The binder covered a mostly helical surface of a ferritin family protein from Betaproteobacteria, where a charged stretch lay between a proline–tryptophan pair and a largely nonpolar patch. All structures and binding effects described here were computed, not observed.

Target: MSEGSTQDQPINSLGVLLAHALAMETDAAERYGELADQMEMHRKADVAGIFRRLAKAEQKHLDELEEMCAEMDLPHIAPWDFKWGGESPEAIAVDRVSYQMSVKGAVLLALHHEKLAYGFYSHVANQTSDGEVRRLARQFADEELQHVAWLEEWRDKCGPDDEKPFDDPDPPLSQE

Starting design, a 64-residue minibinder: GITAEERQGAEEYYRRKKEAMEYLVIRAQMTGSEDLVELARLYAENELARVRRGIEEWIRLMNQ

Backbone model:
């Protein structure tokens, strides 16, 4: 009987849920910080500010999770065993990298990641037999949905200038 | 602390991620955009660093 099946059993342990949440929030905080640095490099300070705020929000959730877990012995899940899967690097299209070349693209990339997190927590909540796991997964899903809504508003504010690819960062290009 | 099987799993996980990032950079090169290639390389570097840190942290925890 395979624990590694793609038809994996529901998450029914609070420790397993929290270990997944810690990994996801850590990854999110790191990714948003990297996006903010890239936007700053491309002189898009307003969008960099958006990602700084998202990174700070994810760090706050991470701090709360760590406090919640402080007296627990969480399972040490190997990075390749996490059930949320995340993106597969083999499936990453150049289009997703090219999203980082524009304001709107970066917003769409962040929105994609937030929707995946929402989908994961919603799935846990819908499949679990444990009442505490269900309540917490729903809380986490609701928090991710707020990030989705905020990013959707930003997406809808993007105009033609926000779709333009960035110039080179830093030194001015040669005036050829 | 980690088993030979776990070490092999970590090595395979990193290898697959590295291969995917190499393909990503190649696909960016095929577009002819030097800016996109630069961003793809930065993306790849960040992803592989993150994968390495995740593996290293997991090993540290297993050795506690």
């Amino acid at each position: 009987m395979s624990e590694g099946s793609t038809q994996d059993q529901p998450i029914n342990s609070l420790g397993v849920l929290l270990a997944h949440a810690l990994a996801m929030e850590t990854d999110a905080a790191e990714r948003y910080g990297e996006l903010a640095d890239q936007m700053e490099m491309h002189r898009k300070a307003d969008v960099a500010g958006i990602f700084r705020r998202l990174a700070k929000a994810e760090q706050k959730h991470l701090d709360e999770l760590e406090e919640m877990c402080a007296e627990m012995d969480l399972p040490h899940i190997a990075p390749w065993d996490f059930k949320w899967g995340g993106e597969s690097p083999e499936a990453i299209a150049v289009d997703r990298v090219s999203y980082q070349m524009s304001v709107k693209g970066a917003v769409l990339l962040a929105l994609h990641h937030e929707k995946l997190a929402y989908g994961f927590y919603s799935h846990v909540a819908n499949q679990t037999s444990d009442g505490e796991v269900r309540r917490l997964a729903r809380q986490f899903a609701d928090e991710e949905l707020q990030h989705v809504a905020w990013l959707e508003e930003w997406r809808d504010k993007c105009g033609p200038d926000d779709e333009k690819p960035f110039d080179d960062p830093d030194p001015p290009l040669s005036q050829e | 602390g980690i088993t030979a099987e776990e070490r092999q799993g970590a090595e395979e996980y990193y290898r697959r991620k590295k291969e995917a990032m190499e393909y990503l950079v190649i696909r960016a090169q095929m577009t002819g955009s030097e800016d996109l290639v630069e961003l793809a390389r930065l993306y790849a570097e960040n992803e592989l660093a993150r994968v390495r840190r995740g593996i290293e942290e997991w090993i540290r925890l297993m050795n506690q």

Each step made one or two swaps in the working design, the best binder up to that point.

## Step 1: M21I and R50W

The M21I/R50W variant was predicted to bind more weakly than the working design. M21, in binder helix 1, had no steady contact, whereas R50, in helix 2, formed salt bridges with target D27, E30 and E34. The variant could not be placed reliably. Losing that positive charge was a plausible cause, though the swaps were not separated.

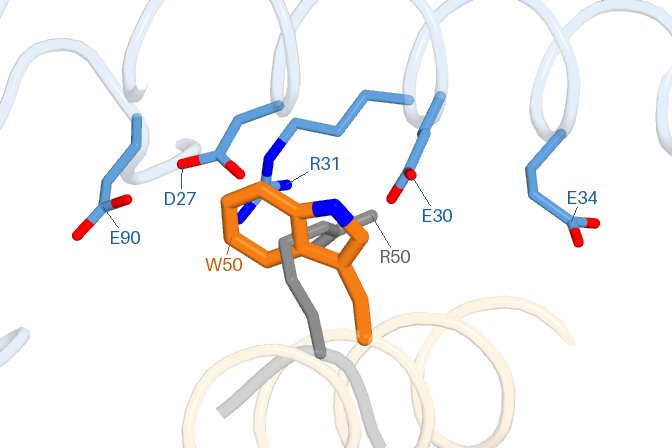
R50W near target D27, E30, R31 and E34, with the old side chain gray, the new one orange and target residues blue. Here and below, any dashes link polar atoms that lie close in one sampled model; some don't hold up in repeat predictions, and the text doesn't count them.

## Step 2: R50Q

Carrying R50Q, the binder underperformed the working design in predicted binding. Glutamine is polar but uncharged, so it could not replace arginine's salt bridges, and again no dependable binding position emerged.

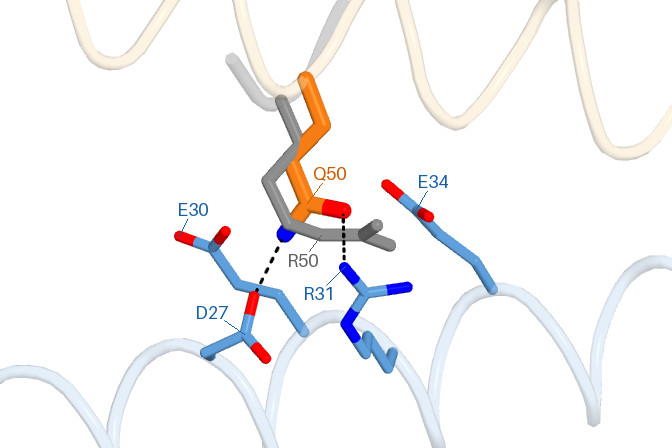
R50Q near target D27, E30, R31 and E34.

## Step 3: A28W

With A28W, the modelled hold on the target was neither tighter nor looser. Where this helix 1 alanine had grazed target V94, tryptophan packed against V97 and S98. The binder shifted: its R27 traded V94 for a salt bridge with target D95, and its L36 lost V97 and S98. Gains and losses apparently cancelled, and the swap was dropped.

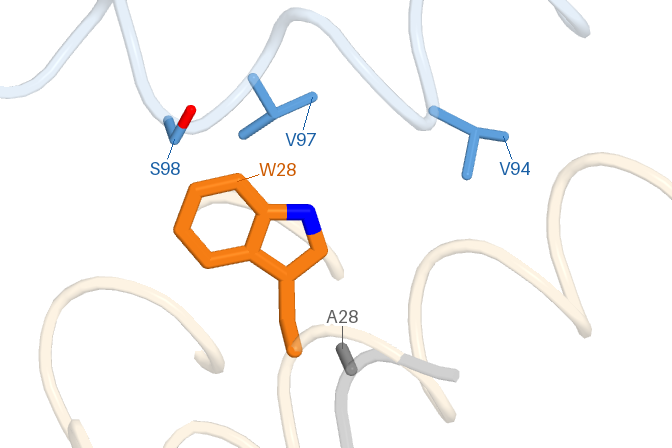
A28W near target V94, V97 and S98.

## Step 4: R50Y

Adding R50Y was expected to weaken binding. The binder's placement was once more uncertain. An aromatic, a polar amide and now an aromatic with a hydroxyl had all fallen short, suggesting that the target's acidic cluster needed a positive partner.

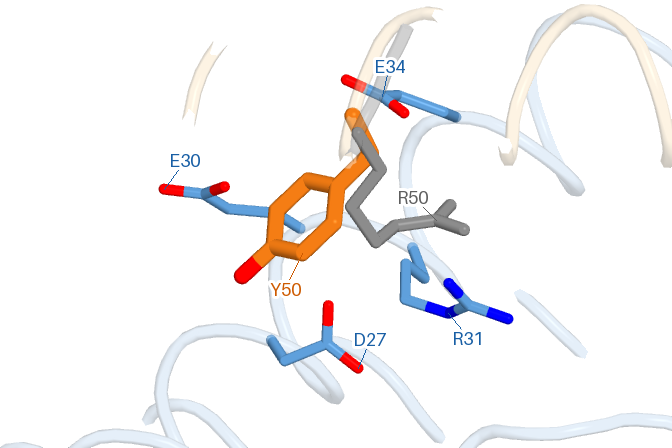
R50Y near target D27, E30, R31 and E34.

## Step 5: A10P and I55L

Together, A10P and I55L were neutral for predicted binding. Proline in helix 1 touched target W80, as alanine had. Leucine in helix 2 packed against target P79 and W80, which isoleucine had only brushed, but the pair brought no net benefit and was not kept.

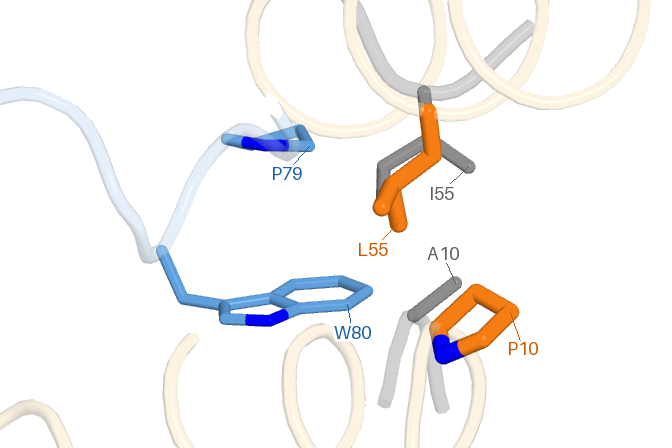
A10P and I55L near target P79 and W80.

## Step 6: E38D

The E38D variant was predicted to bind on par with the working design. Neither acid at this helix 2 position touched the target steadily. Binder R50 lost its bridge to target D27 without evident cost. E38 stayed.

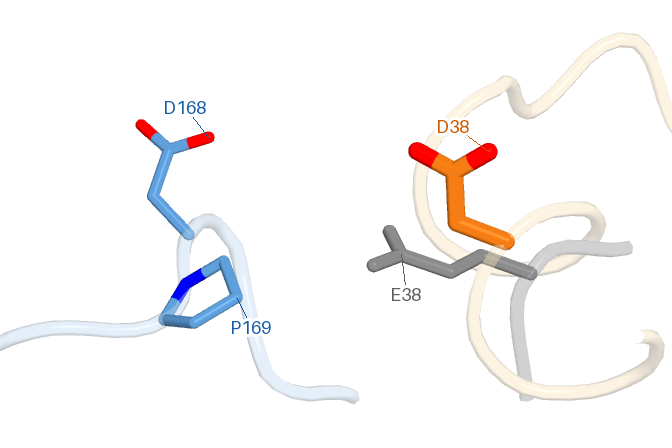
E38D near target D168 and P169.

## Step 7: D35E

With D35E, the binder matched the working design in computed binding. The helix 2 aspartate had sat near the like charge of target D168; the longer glutamate instead grazed M101 and F166. Binder L24 gained target I92 while binder A20 lost target E90. This even exchange was not retained.

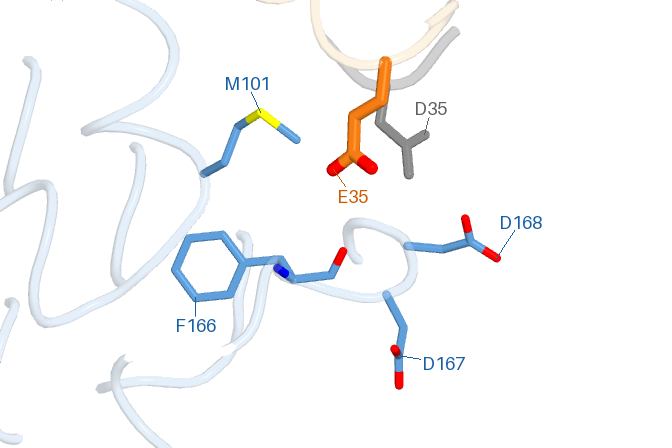
D35E near target M101, F166, D167 and D168.

## Step 8: N46L

N46L left the predicted grip about the same. Both side chains rested against target E34 from helix 2, so that contact seemed not to require a polar group. Asparagine remained.

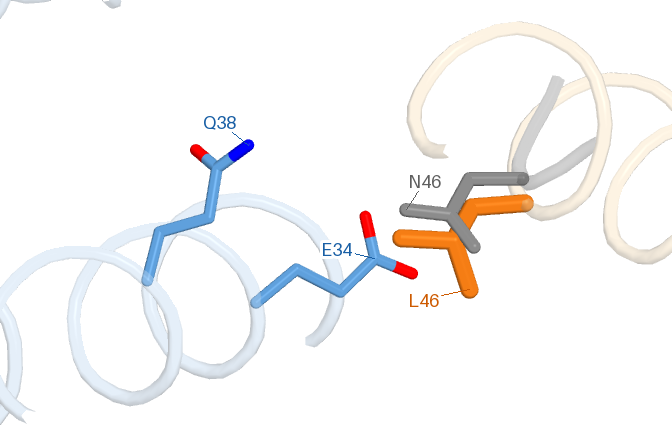
N46L near target E34 and Q38.

## Step 9: Y43Q and W58F

Adding Y43Q and W58F was expected to tighten binding. In helix 2, Y43 had packed on target V97, whereas glutamine hydrogen-bonded to target Q38 and Q100. F58 gave up tryptophan's hydrogen bond to the backbone of target H76, but kept its packing on H76, A78, P79 and W80 and added I77. Either swap could have supplied the gain, and both entered the working design.

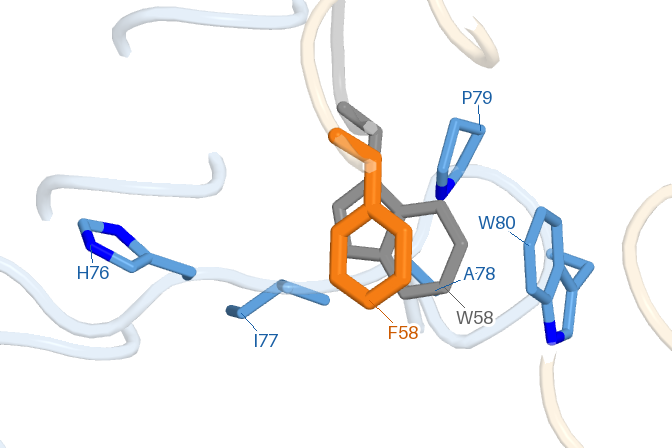
W58F near target H76, I77, A78, P79 and W80.

## Step 10: G9A

The G9A swap helped predicted binding. Glycine had scarcely reached target W80, while alanine's methyl group packed against the ring. Alanine also favors helices more than glycine does, which may have steadied helix 1. It was carried forward.

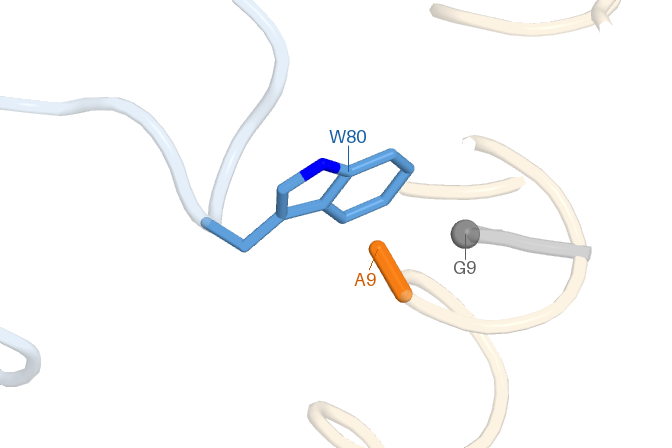
G9A near target W80.

## Step 11: E38L and I55L

The E38L/I55L variant was predicted to bind more weakly than the working design. By now binder E38 hydrogen-bonded to target H42, which leucine could only lean against. L55 again packed on target P79 and W80, and binder E6 and R27 gained contacts with target W80 and V94, respectively. Since I55L had been part of a neutral pair, the lost hydrogen bond was the likelier cause, though this was not isolated. Both swaps were discarded.

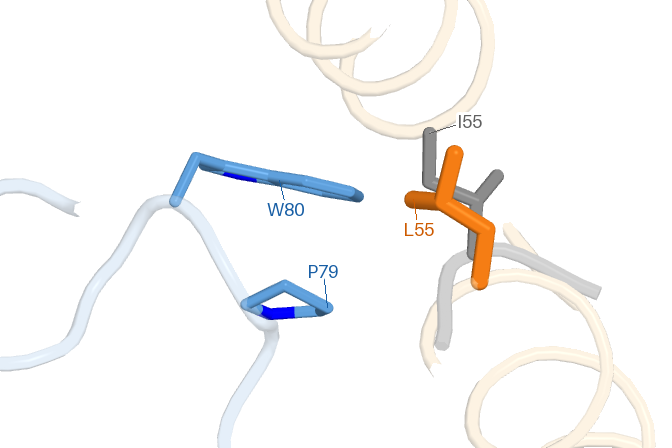
I55L near target P79 and W80.

## Step 12: G54R

Carrying G54R, the binder outperformed the working design in modelled binding. Glycine had only skimmed target P79. Arginine, one helical turn from binder R50, formed salt bridges with target D27 and E30, so extra positive charge evidently suited the acidic cluster. R54 was kept.

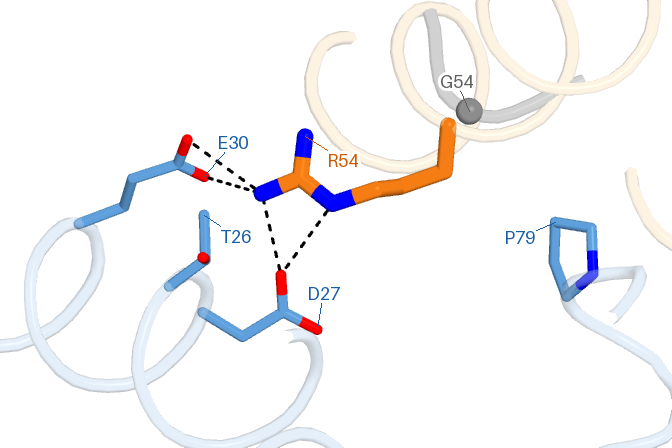
G54R near target T26, D27, E30 and P79.

## Step 13: N46L

Tried on the updated working design, N46L again made the computed hold neither tighter nor looser. Leucine simply took over asparagine's contact with target E34 and was not adopted.

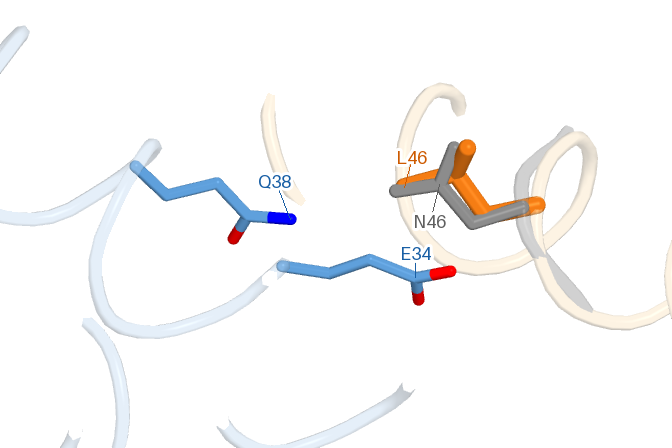
N46L near target E34 and Q38.

## Step 14: A10M and F58V

Adding A10M and F58V was expected to make binding far weaker. M10 still touched target W80, but V58 retained only W80 from phenylalanine's spread across target H76 to W80. The binder shifted, its L36 and L39 losing target M101 and its R50 no longer packing on target D27. Valine was probably too small to cover the ring's footprint, although the bulkier methionine may have contributed. Neither was kept.

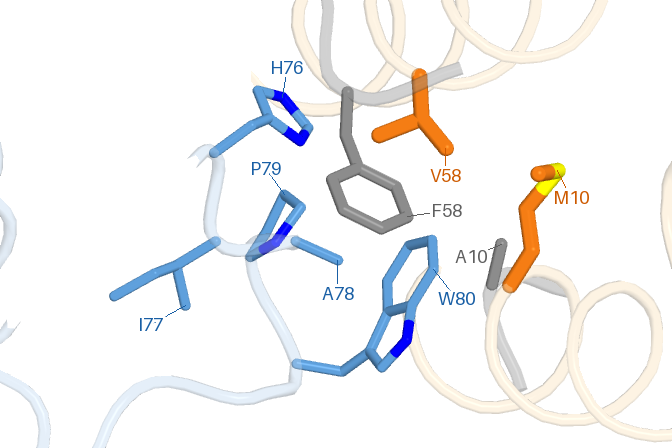
A10M and F58V near target H76, I77, A78, P79 and W80.

## Step 15: E6D and F58Y

Together, E6D and F58Y improved predicted binding. In helix 1, aspartate packed against target W80, which glutamate had only grazed. Tyrosine preserved phenylalanine's contacts from target H76 to W80, and binder L36 gained target S98. The contacts did not reveal which swap mattered, and both were retained.

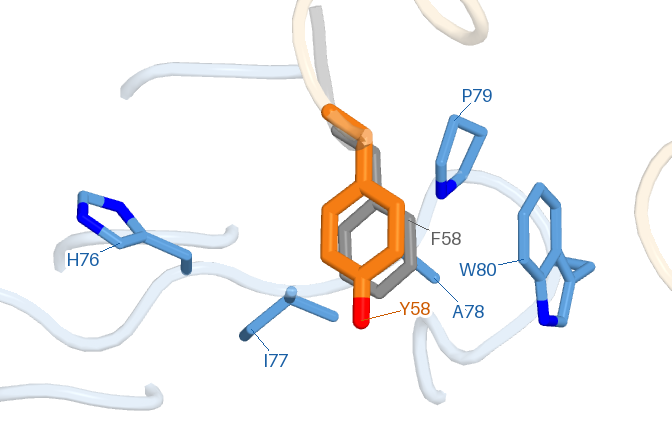
F58Y near target H76, I77, A78, P79 and W80.

## Step 16: R50Q

The R50Q variant was predicted to bind far more weakly than the working design. Arginine had bridged target E30 and E34 and packed on D27 and R31; glutamine barely reached the two glutamates. The binder moved, and its D6, L36 and L39 lost target W80, S98 and M39, respectively. Binder R54 apparently could not compensate, so R50 stayed.

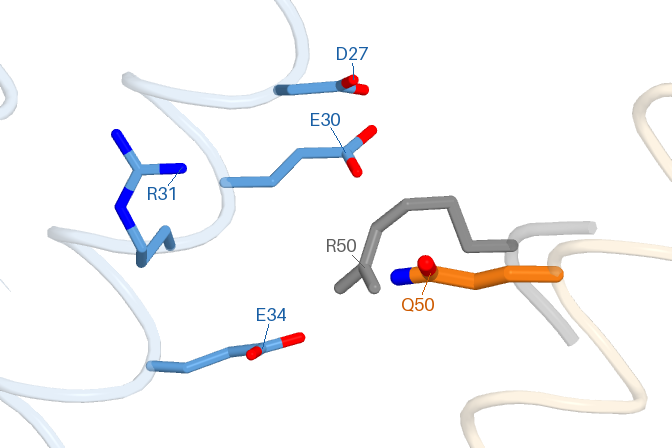
R50Q near target D27, E30, R31 and E34.

## What the target wanted

The best design came from step 15 and differed from the start by E6D, G9A, Y43Q, G54R and W58Y. It was predicted to bind far better than the starting design, with a confidently modelled interface.

Final design: GITAEDRQAAEEYYRRKKEAMEYLVIRAQMTGSEDLVELARLQAENELARVRRRIEEYIRLMNQ

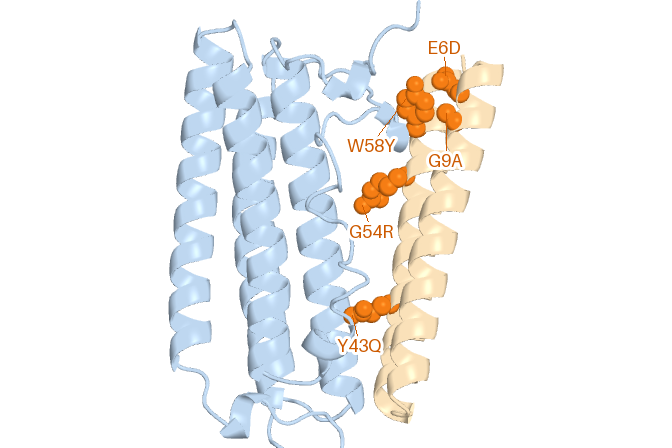
The whole final complex, with the target pale blue, the binder pale orange and side chains that differ from the start as orange spheres.

The predictions favored positive charge facing target D27, E30 and E34. Binder R50 was central, despite its nearness to target R31, with R53 and R54 alongside and E47 pairing with R31.

Around target H76 to W80, they favored an aromatic ring at binder position 58 and alanine over glycine at 9, with D6, A10, Y13 and I55 also surrounding W80. Binder L24, L36 and L39 covered the nonpolar patch of target I92, V97 and M101. Polar side chains appeared to suit binder 43, facing target Q100, and 38, facing target H42, though the evidence came from paired swaps.

The predictions argued against uncharged replacements for R50 and, less certainly, against a small side chain at 58 or leucine at 38. The larger or more nonpolar side chains tried at 28, 35 and 46 offered no computed advantage.